# Reshaping a minibinder against a Dyella DUF302 protein

The surface this binder covers is mostly helical. A helix near the target's C-terminus presents alanine, glycine, proline and leucine, with a short strand and several polar residues nearby. The target is a DUF302 domain-containing protein from Dyella, and the 70-residue minibinder meets it mainly through its own second and third helices.

Target sequence: MSSPTRNGIMQFPSAFDVATTIDRLRQALESHGVTVFAHIDFSGDAARAGLAMRTEQMLIFGNPKAGTPLMQQESLAGLDLPLKALVWDDGQGATWVACNAPEYIIARHGLPDAMAANLAGPLPLLKQASSR

Starting binder: DYYLDLIEKAKEVIERFREDGNEENIKEAWEMYDELNDVLQNGEFEDEEIKEELARLFYIITFLLLEADN

Modelled complex:
């Protein structure tokens, strides 16, 4: 999990099912001053359209104080902001959490490497909330 | 000076964690995470260099905690 980005993605297992993981992530983020802007229920949306898929949901979260400096320097960075946590059931008994690595977003948009720090704060919260 | 003391404490927490990622040092790192998070969100800084150093130490602690096994 250290320089864990494979194709710019950080991924780790959750000890809980998708719904419980989402609830725990939201609580951890909000209790530490991170706003949850949106929840997208991909599998629920699919079911409403008559399509089946494994359970998958997403949280979109951030802190304007963290992301605004990036967009002040490079407006296109807003395509990858706010950060997102994808949570899904792999059908093999495991639930996973993934998000874009801050370093990947920074490099993609040609921003100074040091600005990865602006996005990194919430990541340990996601991992801790996914653990028993 | 509180901010200067906090910088020194954060450096010590980081050093201990790097030497040994045991449960006590992980707990200290989470406590420092919470304090730095609060200070960076709510603190008033006359010296921008102090704010930048605290932010840098916070990033190091987030990285160490992200790598820690639970």
């Amino acid at each position: 999990m250290s320089s864990p980005t494979r194709n710019g993605i950080m991924q780790f297992p959750s000890a809980f099912d998708v719904a419980t993981t989402i609830d725990r992530l939201r609580q951890a983020l909000e209790s530490h001053g991170v706003t949850v802007f949106a929840h997208i229920d991909f599998s629920g949306d699919a079911a409403r359209a008559g399509l089946a898929m494994r359970t998958e949901q997403m949280l979109i979260f951030g802190n304007p104080k963290a992301g605004t400096p990036l967009m002040q320097q490079e407006s296109l960075a807003g395509l990858d902001l706010p950060l997102k946590a994808l949570v899904w059931d792999d059908g093999q008994g495991a639930t996973w959490v993934a998000c874009n690595a801050p370093e990947y977003i920074i490099a993609r948009h040609g921003l100074p490497d040091a600005m990865a720090a602006n996005l990194a704060g919430p990541l340990p919260l996601l991992k801790q909330a996914s653990s028993r | 000076d509180y901010y200067l003391d906090l910088i020194e404490k954060a450096k010590e927490v980081i050093e201990r964690f790097r030497e040994d990622g045991n449960e006590e040092n992980i707990k200290e790192a989470w406590e420092m995470y919470d304090e730095l998070n609060d200070v960076l969100q709510n603190g008033e800084f006359e010296d921008e260099e102090i704010k930048e150093e605290l932010a840098r130490l916070f990033y190091i602690i987030t990285f160490l905690l992200l790598e820690a096994d639970n």

Every structure and every change in binding here comes from computation, not measurement. Each design is made from, and compared with, the best so far, called the parent sequence.

## L66Y

Binder Leu66, in helix 3, rests against target Met10, Leu123, Pro124 and Lys127. Will the target be bound less tightly after L66Y?

Result: No, more tightly, the prediction says, and L66Y joins the parent sequence. Tyrosine keeps those contacts and adds target Phe12, so its ring probably fills more of this hydrophobic patch.

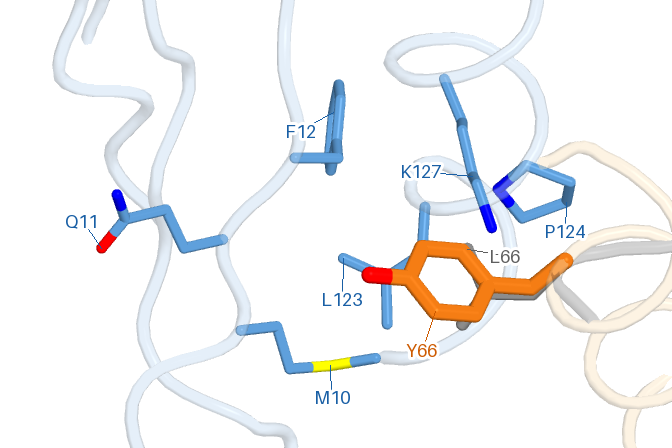
L66Y, with the old side chain gray, the new one orange, and target residues including Met10, Phe12 and Leu123 blue. Dashes in these pictures mark polar contacts in a single prediction; the text counts only contacts that most of the models share.

## Y33N+N70Q

Binder Tyr33, in helix 2, touches target Gly121 and Leu125 and hydrogen-bonds to the glycine's backbone. Terminal Asn70 grazes target Lys127. What verdict would you give Y33N+N70Q?

Result: Unfavourable; predicted binding drops sharply. Asn33 has no lasting contact, Gln70 only skims the surface, and helix 2 loses its hydrogen bonds to target His32. The missing ring may matter, but the replacements are not separated.

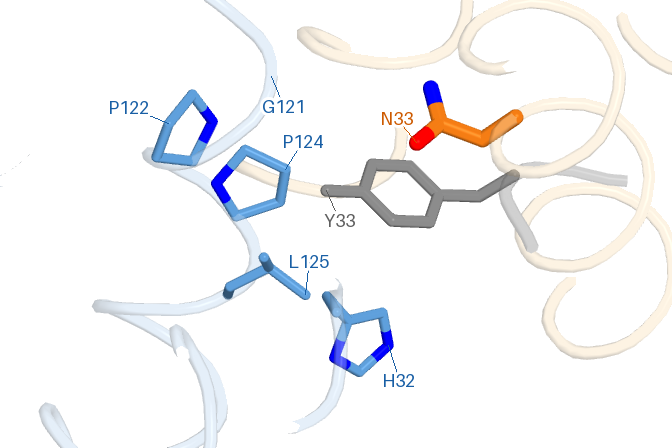
Y33N beside target His32, Gly121 and Leu125.

## Q41S+F58A

Binder Gln41, in helix 2, hydrogen-bonds to target His32 and Lys65, while Phe58, in helix 3, covers target Gly121. Is the effect of Q41S+F58A on affinity positive, negative, or null?

Result: Negative, as modelled. Ser41 keeps only the bond from its backbone to Lys65, and Ala58 loses touch with the target. Either shortening could be responsible.

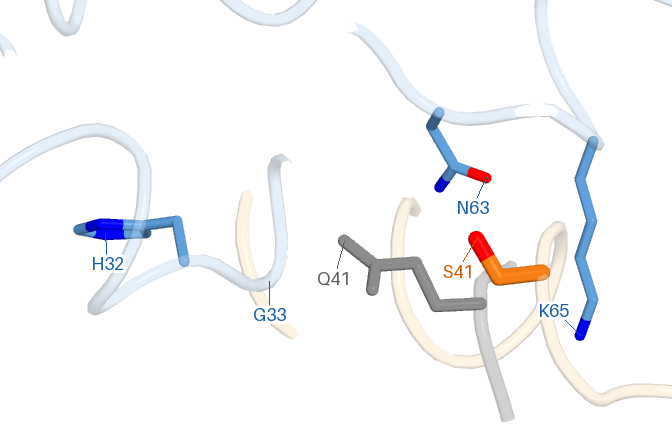
Q41S near target His32, Asn63 and Lys65.

## N70E

Asn70, the binder's last residue, only brushes target Lys127. Will N70E loosen the hold?

Result: No, predicted binding is about equally tight, and the parent sequence stays. Glu70 finds no steady partner despite the nearby lysine, perhaps because the chain end is mobile.

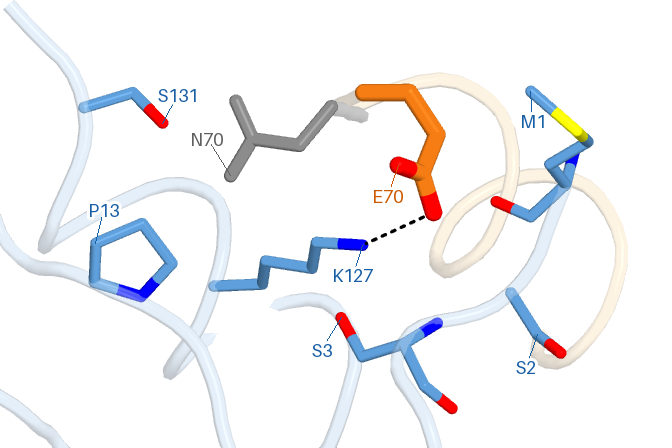
N70E near target Lys127 and Ser131.

## Y59N+T62M

In binder helix 3, Tyr59 hydrogen-bonds to target Glu103 and lies across Ala116, Ala117 and Ala120. Binder Thr62 meets target Ala120 and Pro124. What is your verdict on Y59N+T62M?

Result: Unfavourable; computed binding falls steeply. The binder cannot be placed reliably, so its new contacts are unknown. Uncovering the alanines, crowding position 62, or both could be the cause.

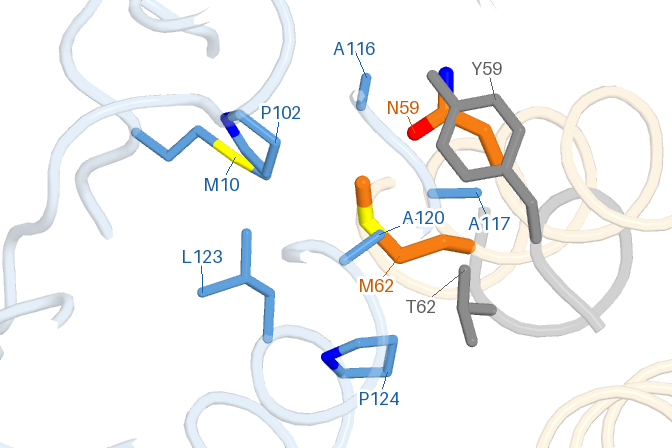
Y59N+T62M with target Ala116, Ala117, Ala120 and Pro124.

## E67Y

Binder Glu67, late in helix 3, touches and hydrogen-bonds to target Ser3. Is the effect of E67Y positive, negative, or null?

Result: Essentially null in the prediction, so it is not kept. Tyr67 merely grazes target Ser3, Met10 and Lys127, suggesting that the lost bonds to the target's N-terminal tail are worth little.

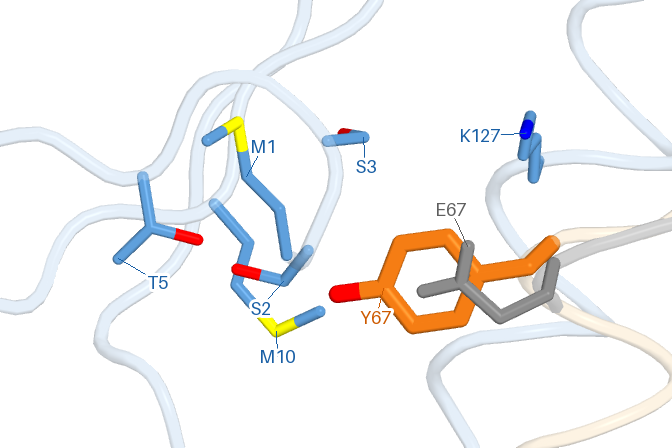
E67Y near target Ser3, Met10 and Lys127.

## F58W

Binder Phe58 lies over target Gly121, where the absence of a side chain lets a ring approach the backbone. Will the target be bound less tightly after F58W?

Result: Yes, less tightly, by prediction. Tryptophan still covers the glycine, but binder Asn37 and Gln41 lose their bonds to target His32. The larger ring may nudge the binder out of position.

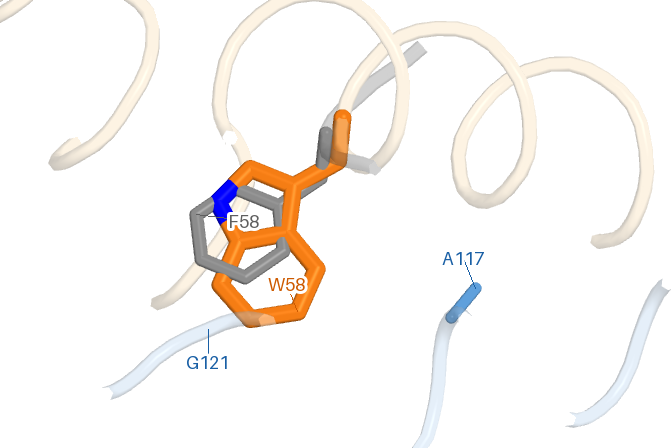
F58W beside target Ala117 and Gly121.

## Y33I

Binder Tyr33 spans target Gly121 and Leu125, and this time it changes alone. What verdict would you give Y33I?

Result: Unfavourable; predicted binding goes far down. No dependable arrangement of the complex emerges. Hydrophobicity alone seems insufficient here, perhaps because a branched side chain cannot lie flat like a ring.

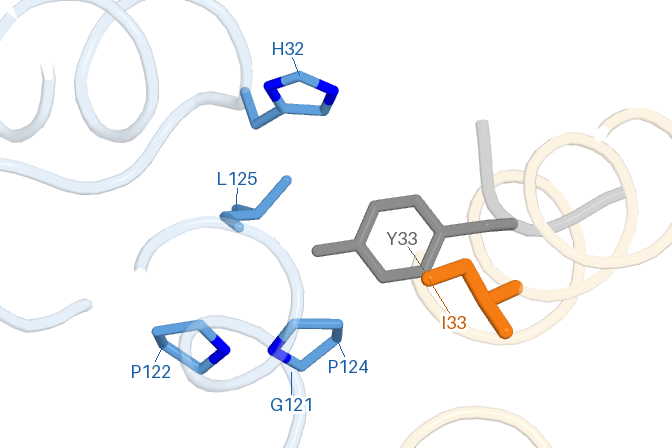
Y33I with target Gly121, Pro124 and Leu125.

## G43A

Gly43 sits in a binder loop without lasting target contact. Is the effect of G43A on affinity positive, negative, or null?

Result: Null, or nearly so, as computed, and glycine stays. Ala43 does not engage the target either, so its methyl group presumably adds nothing.

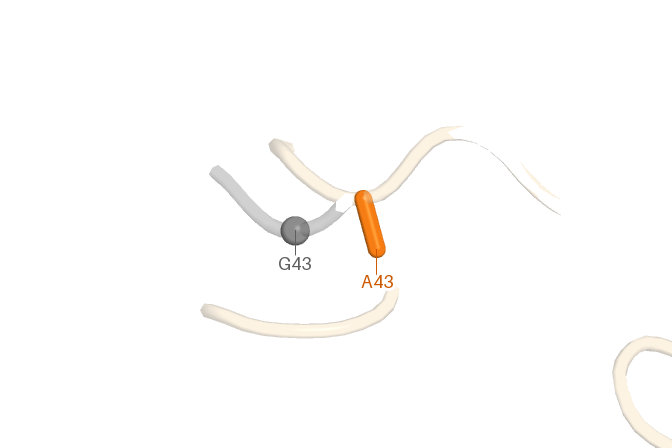
G43A, with no target residue close enough to draw.

## T62S

Binder Thr62 sits against target Ala120 and Pro124. Will removing a methyl group with T62S weaken binding?

Result: No, modelled binding is about equally tight, and threonine stays. Serine touches both residues too, suggesting that a small side chain suffices.

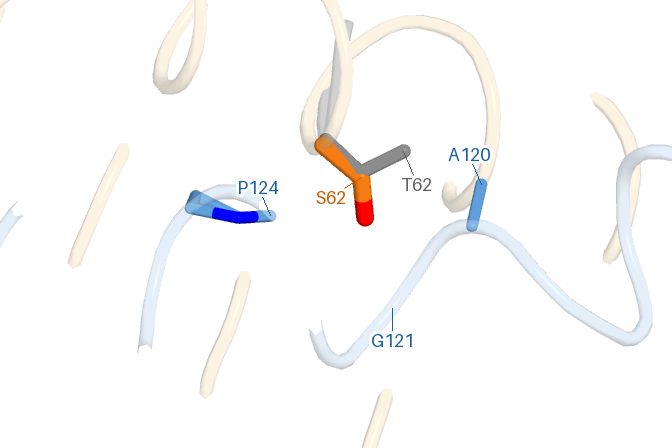
T62S against target Ala120, Gly121 and Pro124.

## F63D+L65I+Y66K+E67L

In binder helix 3, Phe63 touches target Met1 and Ser2, Leu65 grazes target Pro124, Tyr66 fills the hydrophobic patch, and Glu67 bonds to target Ser3. What verdict would you give these replacements together?

Result: Unfavourable; expected binding is much weaker. Asp63 loses contact, Lys66 misses target Phe12, and Leu67 only skims target Ser2, though Ile65 settles against Pro124. Trading rings for charges beside a nonpolar surface is plausibly costly, but no single replacement can be blamed.

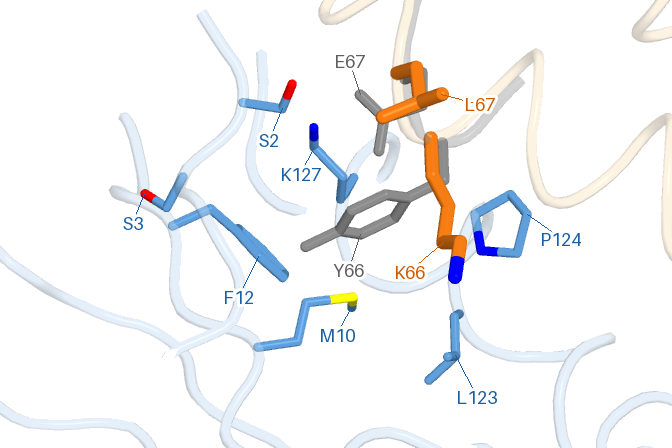
Y66K+E67L near target Ser3, Met10, Phe12 and Leu123.

## N37Q

Binder Asn37, in helix 2, hydrogen-bonds to the backbone of target His32. Is the effect of N37Q positive, negative, or null?

Result: Roughly null, as predicted, leaving the parent sequence unchanged. Gln37 lightly touches target His32 and Gly121. Binder Asp34 and Gln41 also lose their hydrogen bonds to the target, while binder Asn42 gains one to target Lys65, possibly compensating.

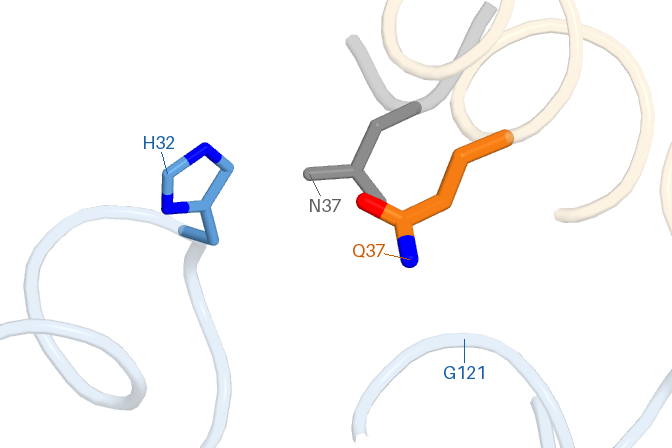
N37Q near target His32 and Gly121.

## N37R

The same binder asparagine, bonded to target His32, now becomes a long, positively charged arginine. Will the target be bound less tightly after N37R?

Result: No, about equally tightly in the model, and it is not kept. Arg37 just reaches His32, and the hydrogen bonds rearrange as with glutamine. The bonds to His32 appear replaceable.

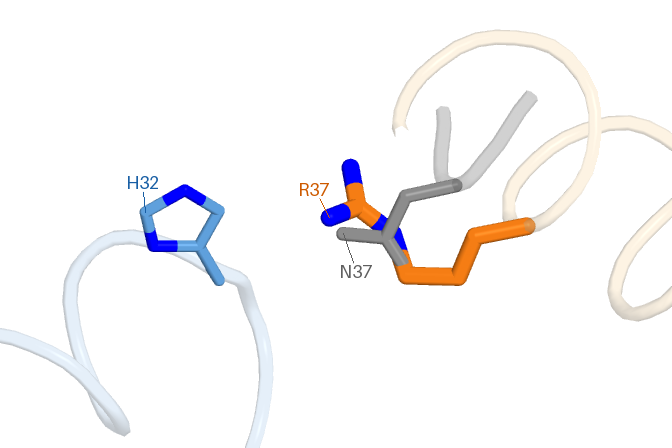
N37R beside target His32.

## Y66G

Binder Tyr66 contacts target Met10, Phe12, Leu123, Pro124 and Lys127. What is your verdict on Y66G?

Result: Unfavourable; predicted binding plunges. Gly66 retains only its backbone hydrogen bond to Lys127, and binder Thr62 and Phe63 lose contacts too. The emptied patch is the likely reason, and glycine may also loosen the helix.

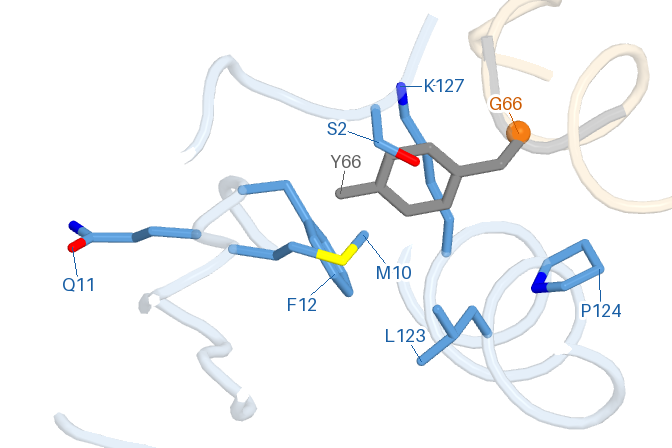
Y66G with target Met10, Phe12, Leu123 and Lys127.

## N37Q+Q41L

Binder Asn37 and Gln41 both hydrogen-bond to the backbone of target His32, and Gln41 also bonds to target Lys65. Is the effect of N37Q+Q41L positive, negative, or null?

Result: Positive for predicted affinity, and both enter the parent sequence. Leu41 nestles against target Lys65 and Ala66, Gln37 grazes target Gly121, and binder Asn42 bonds to Lys65 as the His32 bonds disappear. Since N37Q alone is neutral, leucine probably makes the difference, its nonpolar side chain suiting alanine and lysine's hydrocarbon stem.

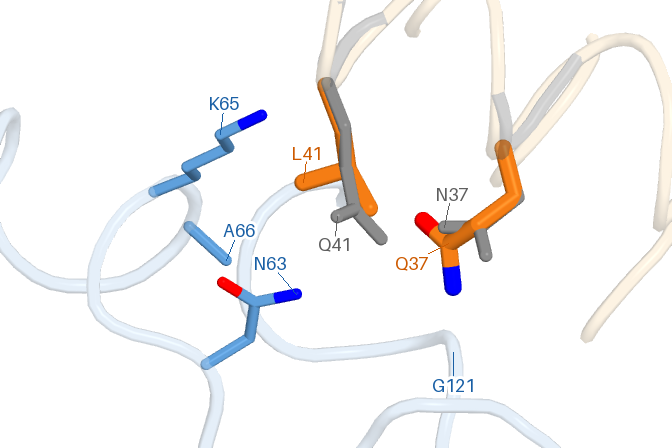
N37Q+Q41L near target Lys65, Ala66 and Gly121, with the old binder overlaid on the new pose.

## M32I+Y33F+T62A+E67Y

Binder Met32, in helix 2, has no persistent target contact. Tyr33 now touches target Gly121 and Pro124, still bonding to the glycine; Thr62 meets target Ala120 and Pro124; and Glu67 brushes target Lys127. Will these replacements loosen the hold?

Result: No, predicted binding is tighter, and all four are carried forward. Phe33 keeps the packing without the hydrogen bond, Ala62 keeps threonine's partners, and binder Phe63 gains target Leu123. Ile32 stays off the interface and Tyr67 at its fringe. Shedding hydroxyls at 33 and 62 may suit this nonpolar surface, though the credit cannot be assigned.

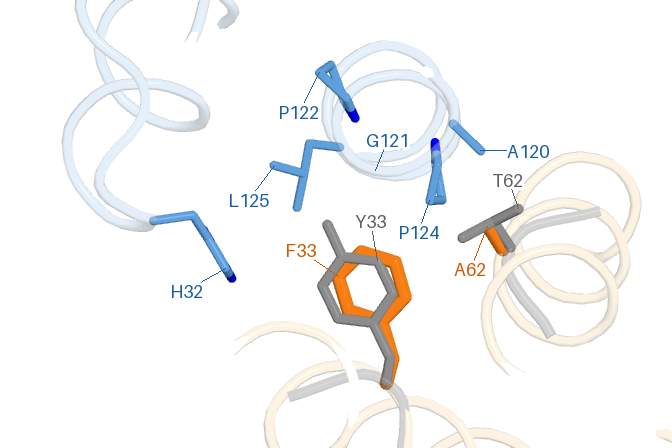
Y33F+T62A against target Ala120, Gly121 and Pro124.

## F58L

Binder Phe58 still covers target Gly121. What verdict would you give F58L?

Result: Unfavourable; computed binding is far weaker. Leucine leaves the glycine and scarcely reaches target Ala117. Given that tryptophan also falls short, this spot seems to need both the flatness and the size of phenylalanine.

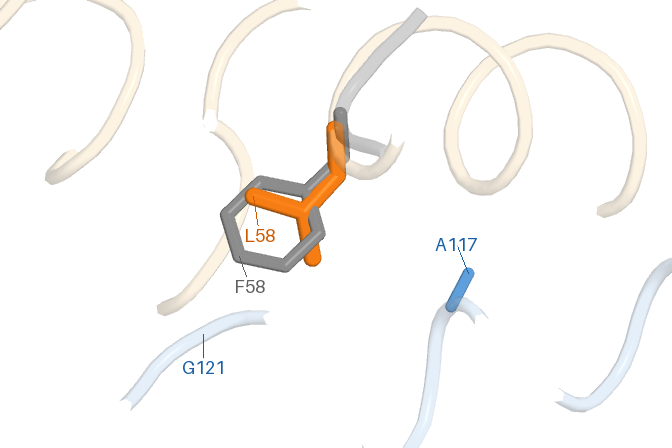
F58L beside target Ala117 and Gly121.

## W30M+A62W

Binder Trp30, in helix 2, rests on target Pro124, Leu125 and Gln128, while Ala62 tucks against target Ala120 and Pro124. Is the effect of W30M+A62W positive, negative, or null?

Result: Strongly negative, by prediction. The binder's placement is too uncertain to read contacts from. Lost coverage at 30 and excess bulk at 62 are both plausible causes.

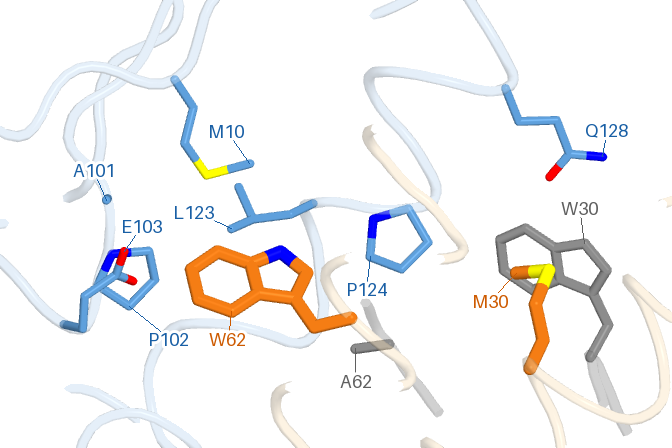
W30M+A62W near target Leu123, Pro124 and Gln128.

## What this target wants

The best design carries M32I+Y33F+N37Q+Q41L+T62A+L66Y+E67Y and is predicted to bind far better than the starting binder.

Final binder: DYYLDLIEKAKEVIERFREDGNEENIKEAWEIFDELQDVLLNGEFEDEEIKEELARLFYIIAFLLYYADN

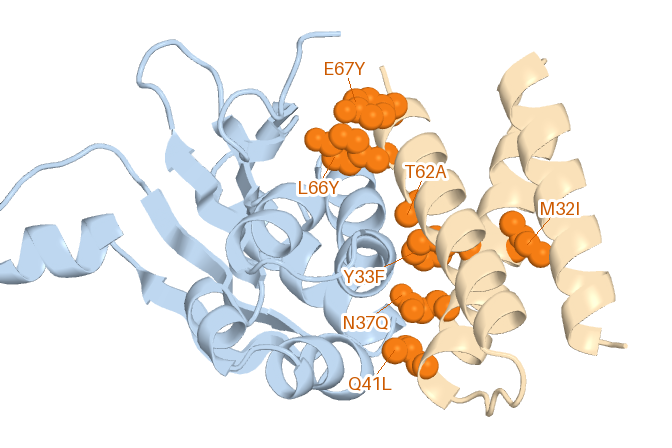
The final complex, with the target pale blue, the binder pale orange, and side chains that differ from the start as orange spheres.

The predictions favor aromatic side chains around the target helix bearing Gly121 and Pro124. The clearest preferences are a ring at binder position 33, phenylalanine at 58, and tyrosine at 66 reaching target Met10 and Phe12. Binder Trp30 and Tyr59 extend this cover and look worth keeping, although neither is tested alone.

They also favor a small residue at binder position 62 and, alongside Gln37, leucine at 41 against target Lys65 and Ala66. Single replacements at binder positions 37, 43, 67 and 70 matter little, and hydrogen bonds to target His32 or Ser3 appear dispensable. Avoid swapping the central rings for small, aliphatic or charged residues, enlarging Phe58, and probably adding bulk at 62.